# Side-chain requirements of a minibinder against a Brevibacillus spore coat protein

The target was a spore coat protein from Brevibacillus.

Target sequence: MNTQKASERYEHLIDEEDHLVAQIETYNQMIESTLTYAYTNASNLHLETLKDVLTDIHHKNQQAQLQLLHVKLEKNTLAHRLKYANNSNAPSSA

Starting minibinder sequence: DDDDDDDDIEEIKELFRVSPGEQQLIFEFLLFMLELLDSAEDPDEAVREMREQYDRIVEAAKKQGVDVEKVEKPLDVLFRMFIRMLEERQKKRN

In silico complex, binder last:
Amino acid sequence: MNTQKASERYEHLIDEEDHLVAQIETYNQMIESTLTYAYTNASNLHLETLKDVLTDIHHKNQQAQLQLLHVKLEKNTLAHRLKYANNSNAPSSA
Amino acid sequence: DDDDDDDDIEEIKELFRVSPGEQQLIFEFLLFMLELLDSAEDPDEAVREMREQYDRIVEAAKKQGVDVEKVEKPLDVLFRMFIRMLEERQKKRN
Repeated sequence: MNTQKASERYEHLIDEEDHLVAQIETYNQMIESTLTYAYTNASNLHLETLKDVLTDIHHKNQQAQLQLLHVKLEKNTLAHRLKYANNSNAPSSA
Repeated sequence: DDDDDDDDIEEIKELFRVSPGEQQLIFEFLLFMLELLDSAEDPDEAVREMREQYDRIVEAAKKQGVDVEKVEKPLDVLFRMFIRMLEERQKKRN
């Protein structure tokens, strides 16, 4: 992968990272909001339904967190490659 | 009464503002709480079981190197939620 393609991939990974961070935050807020609802409506809840919904949201959150880990690892690898390439090509531009 | 409920709701809305490692442990306690609320016949035994699970989660946090204080605060919120929900559901069963 040449330096131009690595830079383009790096920028895509930044966008994907931002998307996944927002997605994970949304899942966390959904869990918290569902528990708020459960707390205020405790006498009328079907607990099995609550467990199913919360487990599904948590599972989706875990999947997104795994994806984010992979994105961060590739992003850091490309950042290192791009930094090394710049240091090798422009040591005396001044 | 309403002011007390508002304080609890604000704590629930912040329950998952921690790292993924802490979130996993907190969710594990949440699932245990919901299963125990569904199955418990003796409230004193249920409270004892919740305290034992609390200690197990704290020990797991120590072994995993996650921030124990960041885990304990959400566990305390969930424990208070458990006590109130347990009382409401026991009244309904009787």

All structures and binding effects described here were predicted computationally, and none was measured in an experiment.

## The first helix and its neighbours

The first mutant, I12V+M81Y, was predicted to bind about as well as the starting design, which was retained. In the binder's first helix, Ile12 had rested against target Leu35 and Tyr39, whereas the shorter valine met Glu32 and Leu35. In the fourth helix, Tyr81 preserved methionine's contacts with target Leu35 and Tyr39, and binder Pro20 and Gln23 gained hydrogen bonds to target Gln62. The two mutations may have been individually harmless or may have offset each other.

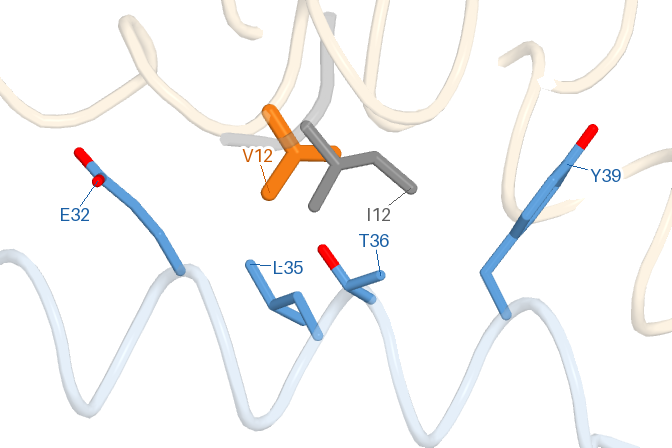
I12V is shown beside target Glu32, Leu35 and Tyr39, with the old side chain gray, the new one orange and target residues blue. Each close-up shows one of several predicted models, with close polar atoms joined by dashes; the description keeps to bonds found in a majority of the models.

F27M+E35N was expected to be a weaker binder and was discarded. Phe27, in the binder's second helix, had lain across target Leu54, Thr55 and His58; methionine kept only His58 and reached Ile31. Binder Asn35 formed a hydrogen bond to target Lys51, which glutamate had only grazed, while binder Gln24 lost its bond to target His58. Removal of the broad aromatic face was a plausible cause, although neither mutation was tested alone.

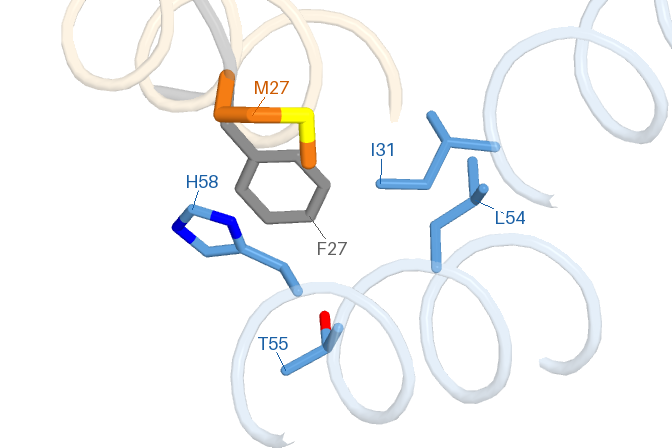
F27M is shown with target Ile31, Leu54, Thr55 and His58.

K13Q+L15Y left predicted binding essentially unchanged and was not kept. Binder Gln13 settled against target Glu32, and position 15, in the loop after the first helix, exchanged a backbone hydrogen bond to Glu32 for contact with target Leu35. Binder Asp8 and Ile12 no longer lay against target Tyr39, so gains and losses may have cancelled.

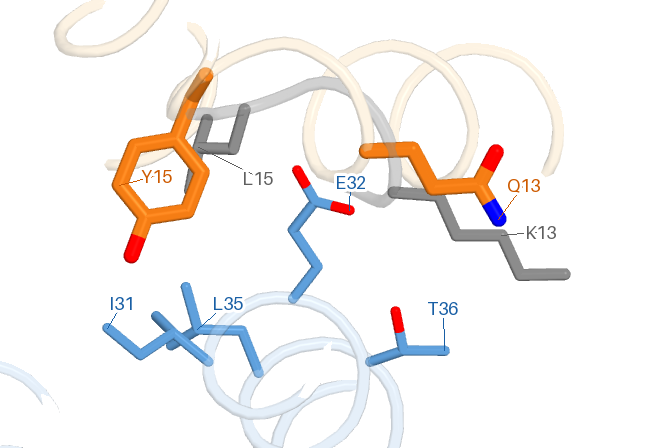
K13Q+L15Y appears beside target Ile31, Glu32, Leu35 and Thr36.

## The second helix and the adjoining fourth

L34A+K92F was predicted to bind much like the starting design and was set aside. Trimming binder Leu34 to alanine gave up target Leu50 but preserved Lys51, and nearby binder Leu30 reached target Leu54, perhaps in compensation. In the fourth helix, Phe92 leaned on target Ser43, whose backbone had accepted a hydrogen bond from the lysine.

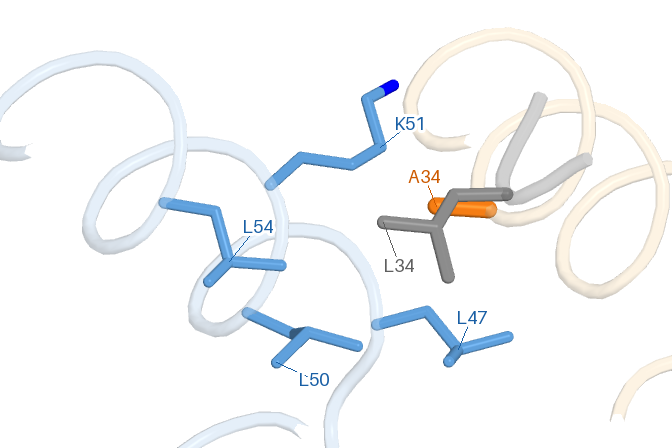
L34A is drawn with target Leu47, Leu50, Lys51 and Leu54.

The single mutant F27Y was predicted to bind worse and was rejected. The ring still met target Leu54 and His58, but its packing against Thr55 gave way to hydrogen bonds with that residue's side chain and backbone. Burying a hydroxyl group requires stripping water from it, a cost that these bonds may not have repaid.

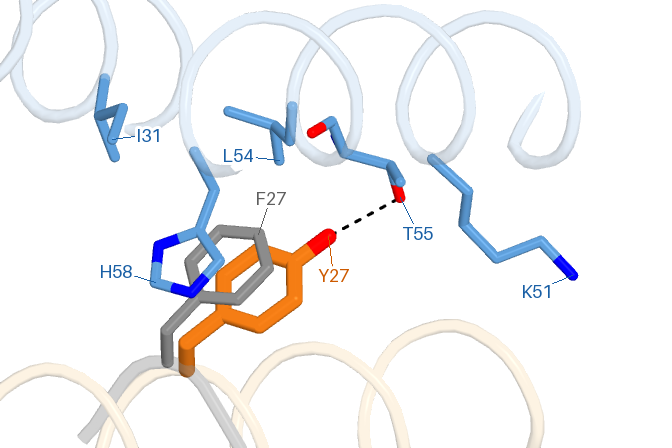
F27Y is shown among target Leu54, Thr55 and His58.

L31Q made no appreciable difference to predicted binding, so the starting design remained the best design so far. At this second-helix position, leucine and glutamine both merely brushed target Thr55, suggesting that the polar replacement had little to disrupt.

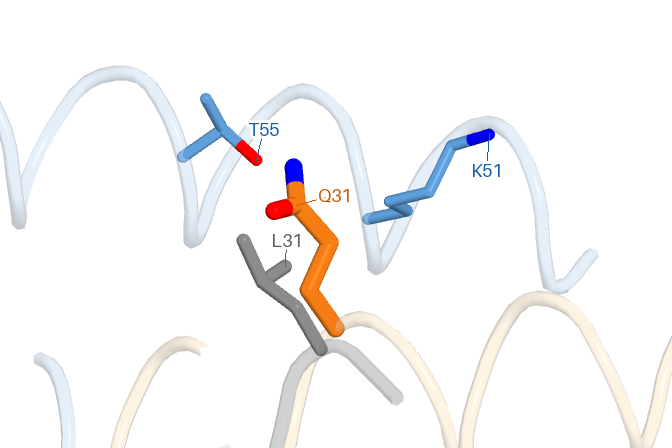
L31Q appears beside target Lys51 and Thr55.

E10R+L31M was expected to be a stronger binder and became the best design so far. Binder Met31 lay against target Leu54, which its flexible, unbranched chain may have reached more easily than leucine. Position 10 in the first helix had no lasting target contact before or after, although reversing its charge could have influenced the binder's very acidic amino terminus. The two contributions could not be separated, and both mutations were carried forward.

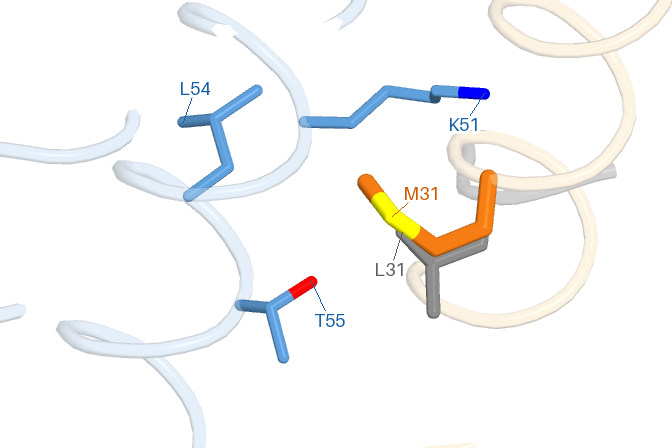
L31M is drawn with target Lys51, Leu54 and Thr55.

## The surface around target Glu32 and Tyr39

On this new background, M81L was predicted to bind worse and was dropped. Leucine still touched target Leu35 and Tyr39, but binder Phe27, Asp38 and Met85 lost their respective contacts with target Thr55, Leu47 and Ala42, while binder Glu88 gained one with target Ser43. Since tyrosine had been tolerated here alongside I12V, leucine's shorter reach may have altered how the binder sat.

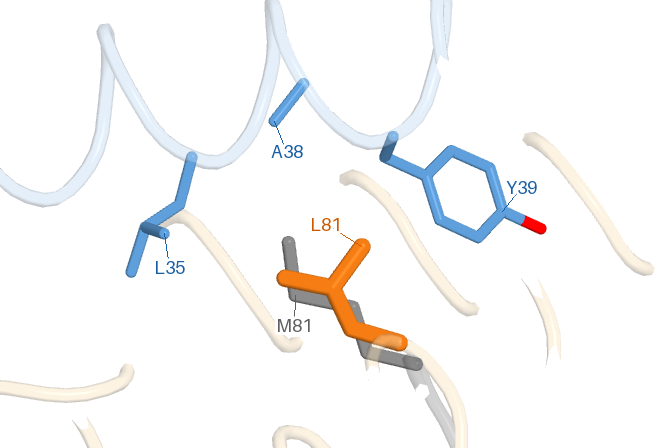
M81L is shown against target Leu35, Ala38 and Tyr39.

F16I was predicted to bind better and was incorporated into the best design so far. In the binder's loop, isoleucine retained phenylalanine's contacts with target Ile31 and Glu32, including the backbone hydrogen bond to Glu32, and added Asn28. New hydrogen bonds also joined binder Pro20 and Gln23 to target Gln62, and binder Lys92 to target Asn44. A more compact hydrophobic side chain may have let the loop and neighbouring helix settle closer.

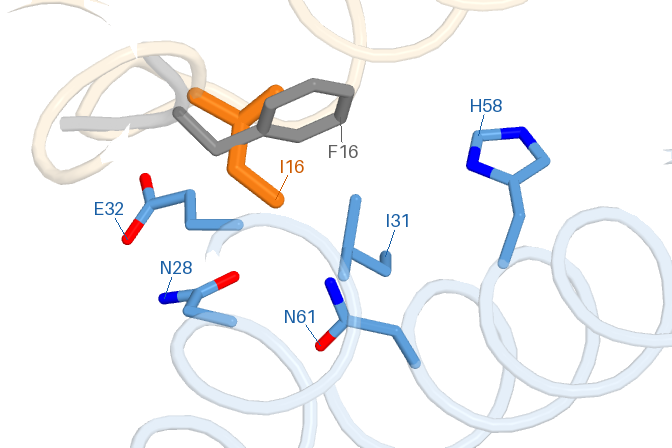
F16I appears among target Asn28, Ile31 and Glu32.

With D5M, expected binding stayed about level, and aspartate was retained. Near the start of the binder's first helix, a hydrogen bond to target Tyr39 was replaced by packing against Tyr39 and Thr40, apparently an even trade.

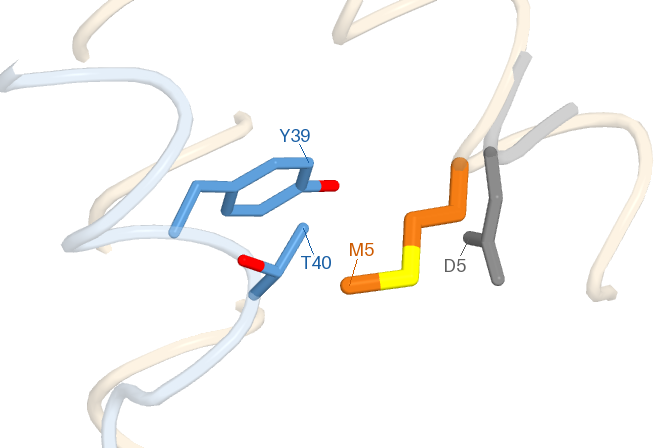
D5M is drawn beside target Tyr39 and Thr40.

I9D+L15I was expected to be a far weaker binder and was discarded. Binder Ile9 had covered target Thr36 and Tyr39, whereas aspartate scarcely reached Thr36. Binder Asp5 and Asp8 also lost their hydrogen bonds to Tyr39, and binder Ile12 its contact with that residue. In the loop, Ile15 lacked leucine's backbone bond to target Glu32. A charge within a hydrophobic patch may have dislodged the first helix, but the loop mutation could also have contributed.

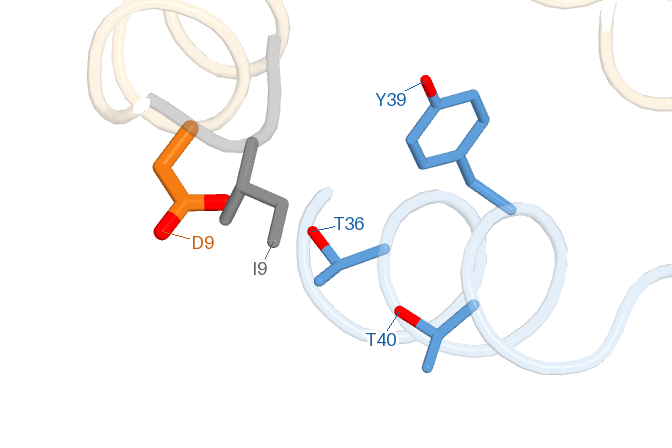
I9D is shown with target Thr36, Tyr39 and Thr40.

## The surface from target Ala42 to His58 and the flanking contacts

L34A+E88M was predicted to bind neither better nor worse and was not adopted. As before, binder Ala34 relinquished target Leu50 while binder Leu30 picked up target Leu54. In the fourth helix, Met88 touched target Ala42 just as glutamate had, suggesting that this contact did not require a charge.

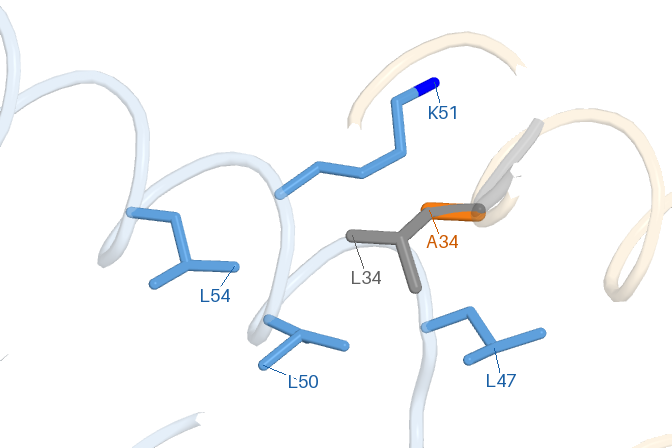
L34A appears with target Leu47, Leu50, Lys51 and Leu54.

The Q24H mutant was predicted to bind worse, so glutamine stayed in the second helix. Both side chains formed a hydrogen bond to target His58, and the contacts therefore did not explain the difference.

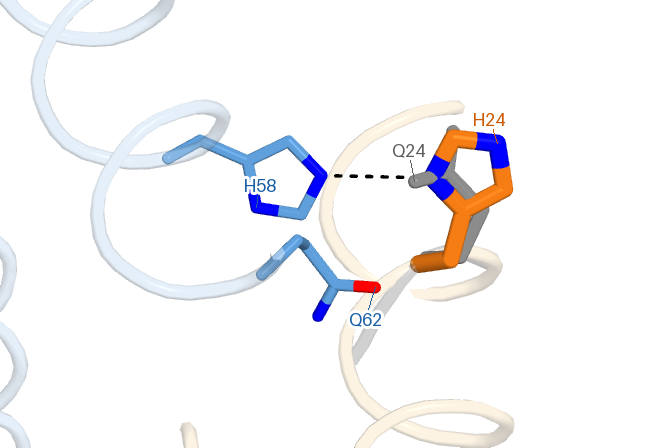
Q24H is drawn beside target His58 and Gln62.

E35R had little effect on expected binding and was not carried forward. In the best design so far, binder Glu35 formed a salt bridge with target Lys51, a residue that arginine hardly contacted. The bridge evidently added little, as is common where water competes for charged groups.

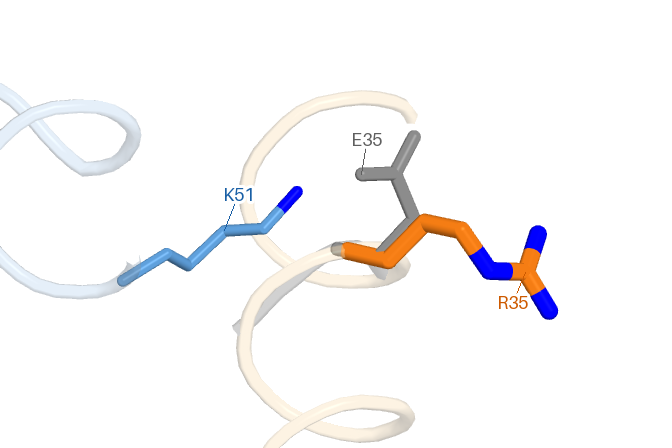
E35R is shown with target Lys51.

For I12V+R89K, the prediction was of far worse binding, and the pair was rejected. Binder Val12 again lost target Tyr39, but this time binder Asp5 also lost its bond to Tyr39, and binder Ile9 parted from target Thr36 and Tyr39. In the fourth helix, Arg89 had hydrogen-bonded to the backbone of target Ala42 and Leu45 and lain against Leu47. Lysine, which lacks arginine's broad array of hydrogen-bond donors, only skimmed Leu47. The earlier tolerance of I12V cast suspicion on R89K, but that mutant had a different background and also carried M81Y, leaving the cause unresolved.

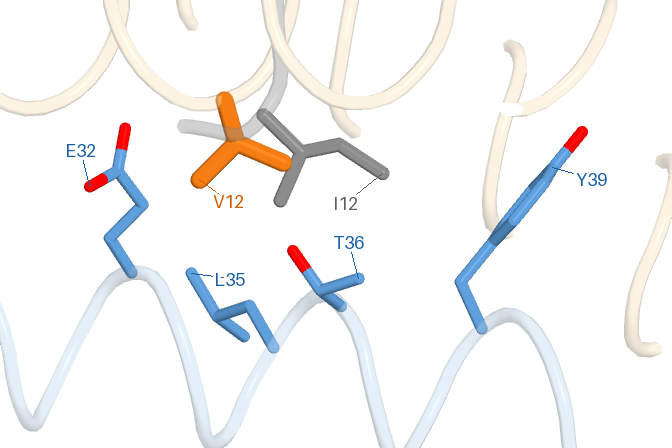
I12V appears among target Glu32, Leu35, Thr36 and Tyr39.

E14N+E35F was expected to bind comparably to the best design so far and was not kept. Position 14, in the binder's first helix, remained at the fringe of target Glu32. Binder Phe35 gave up the salt bridge to target Lys51 and found no stable partner, again suggesting that the bridge was dispensable.

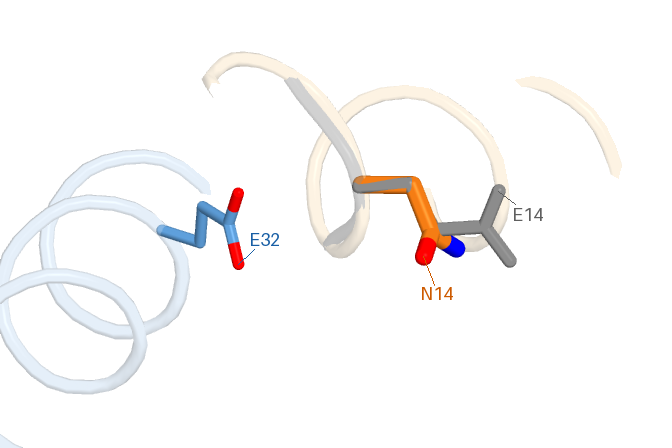
E14N is drawn beside target Glu32.

## The interface as a whole

The best design overall carried E10R+F16I+L31M. It was predicted to bind far better than the starting design, and its interface was modelled with confidence.

Final sequence: DDDDDDDDIREIKELIRVSPGEQQLIFEFLMFMLELLDSAEDPDEAVREMREQYDRIVEAAKKQGVDVEKVEKPLDVLFRMFIRMLEERQKKRN

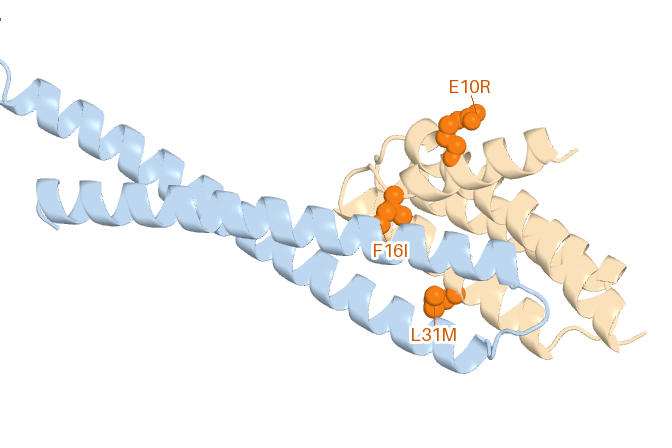
The final complex is shown with the target pale blue, the binder pale orange and the side chains changed by E10R+F16I+L31M as orange spheres.

The predictions favored a binder that covered two largely hydrophobic patches of the target. Around target Leu35 and Tyr39, this meant isoleucines at binder positions 9 and 12 and a long side chain such as Met81. Around target Leu54, it meant the unsubstituted ring of binder Phe27, with flexible Met31, introduced together with Arg10, alongside. The binder's loop fared better with compact, hydrophobic Ile16 than with phenylalanine. The favored designs also kept hydrogen bonds from binder Gln24 to target His58 and from binder Arg89 to the target's loop backbone.

Binder positions 5, 13, 14, 34, 35, 88 and 92 accepted substitutions, mostly within pairs, with little predicted effect. The mutations to avoid were F27Y, M81L and Q24H individually, the pair F27M+E35N, and above all I9D+L15I and I12V+R89K, both of which stripped away modelled contacts between the binder's first helix and target Tyr39.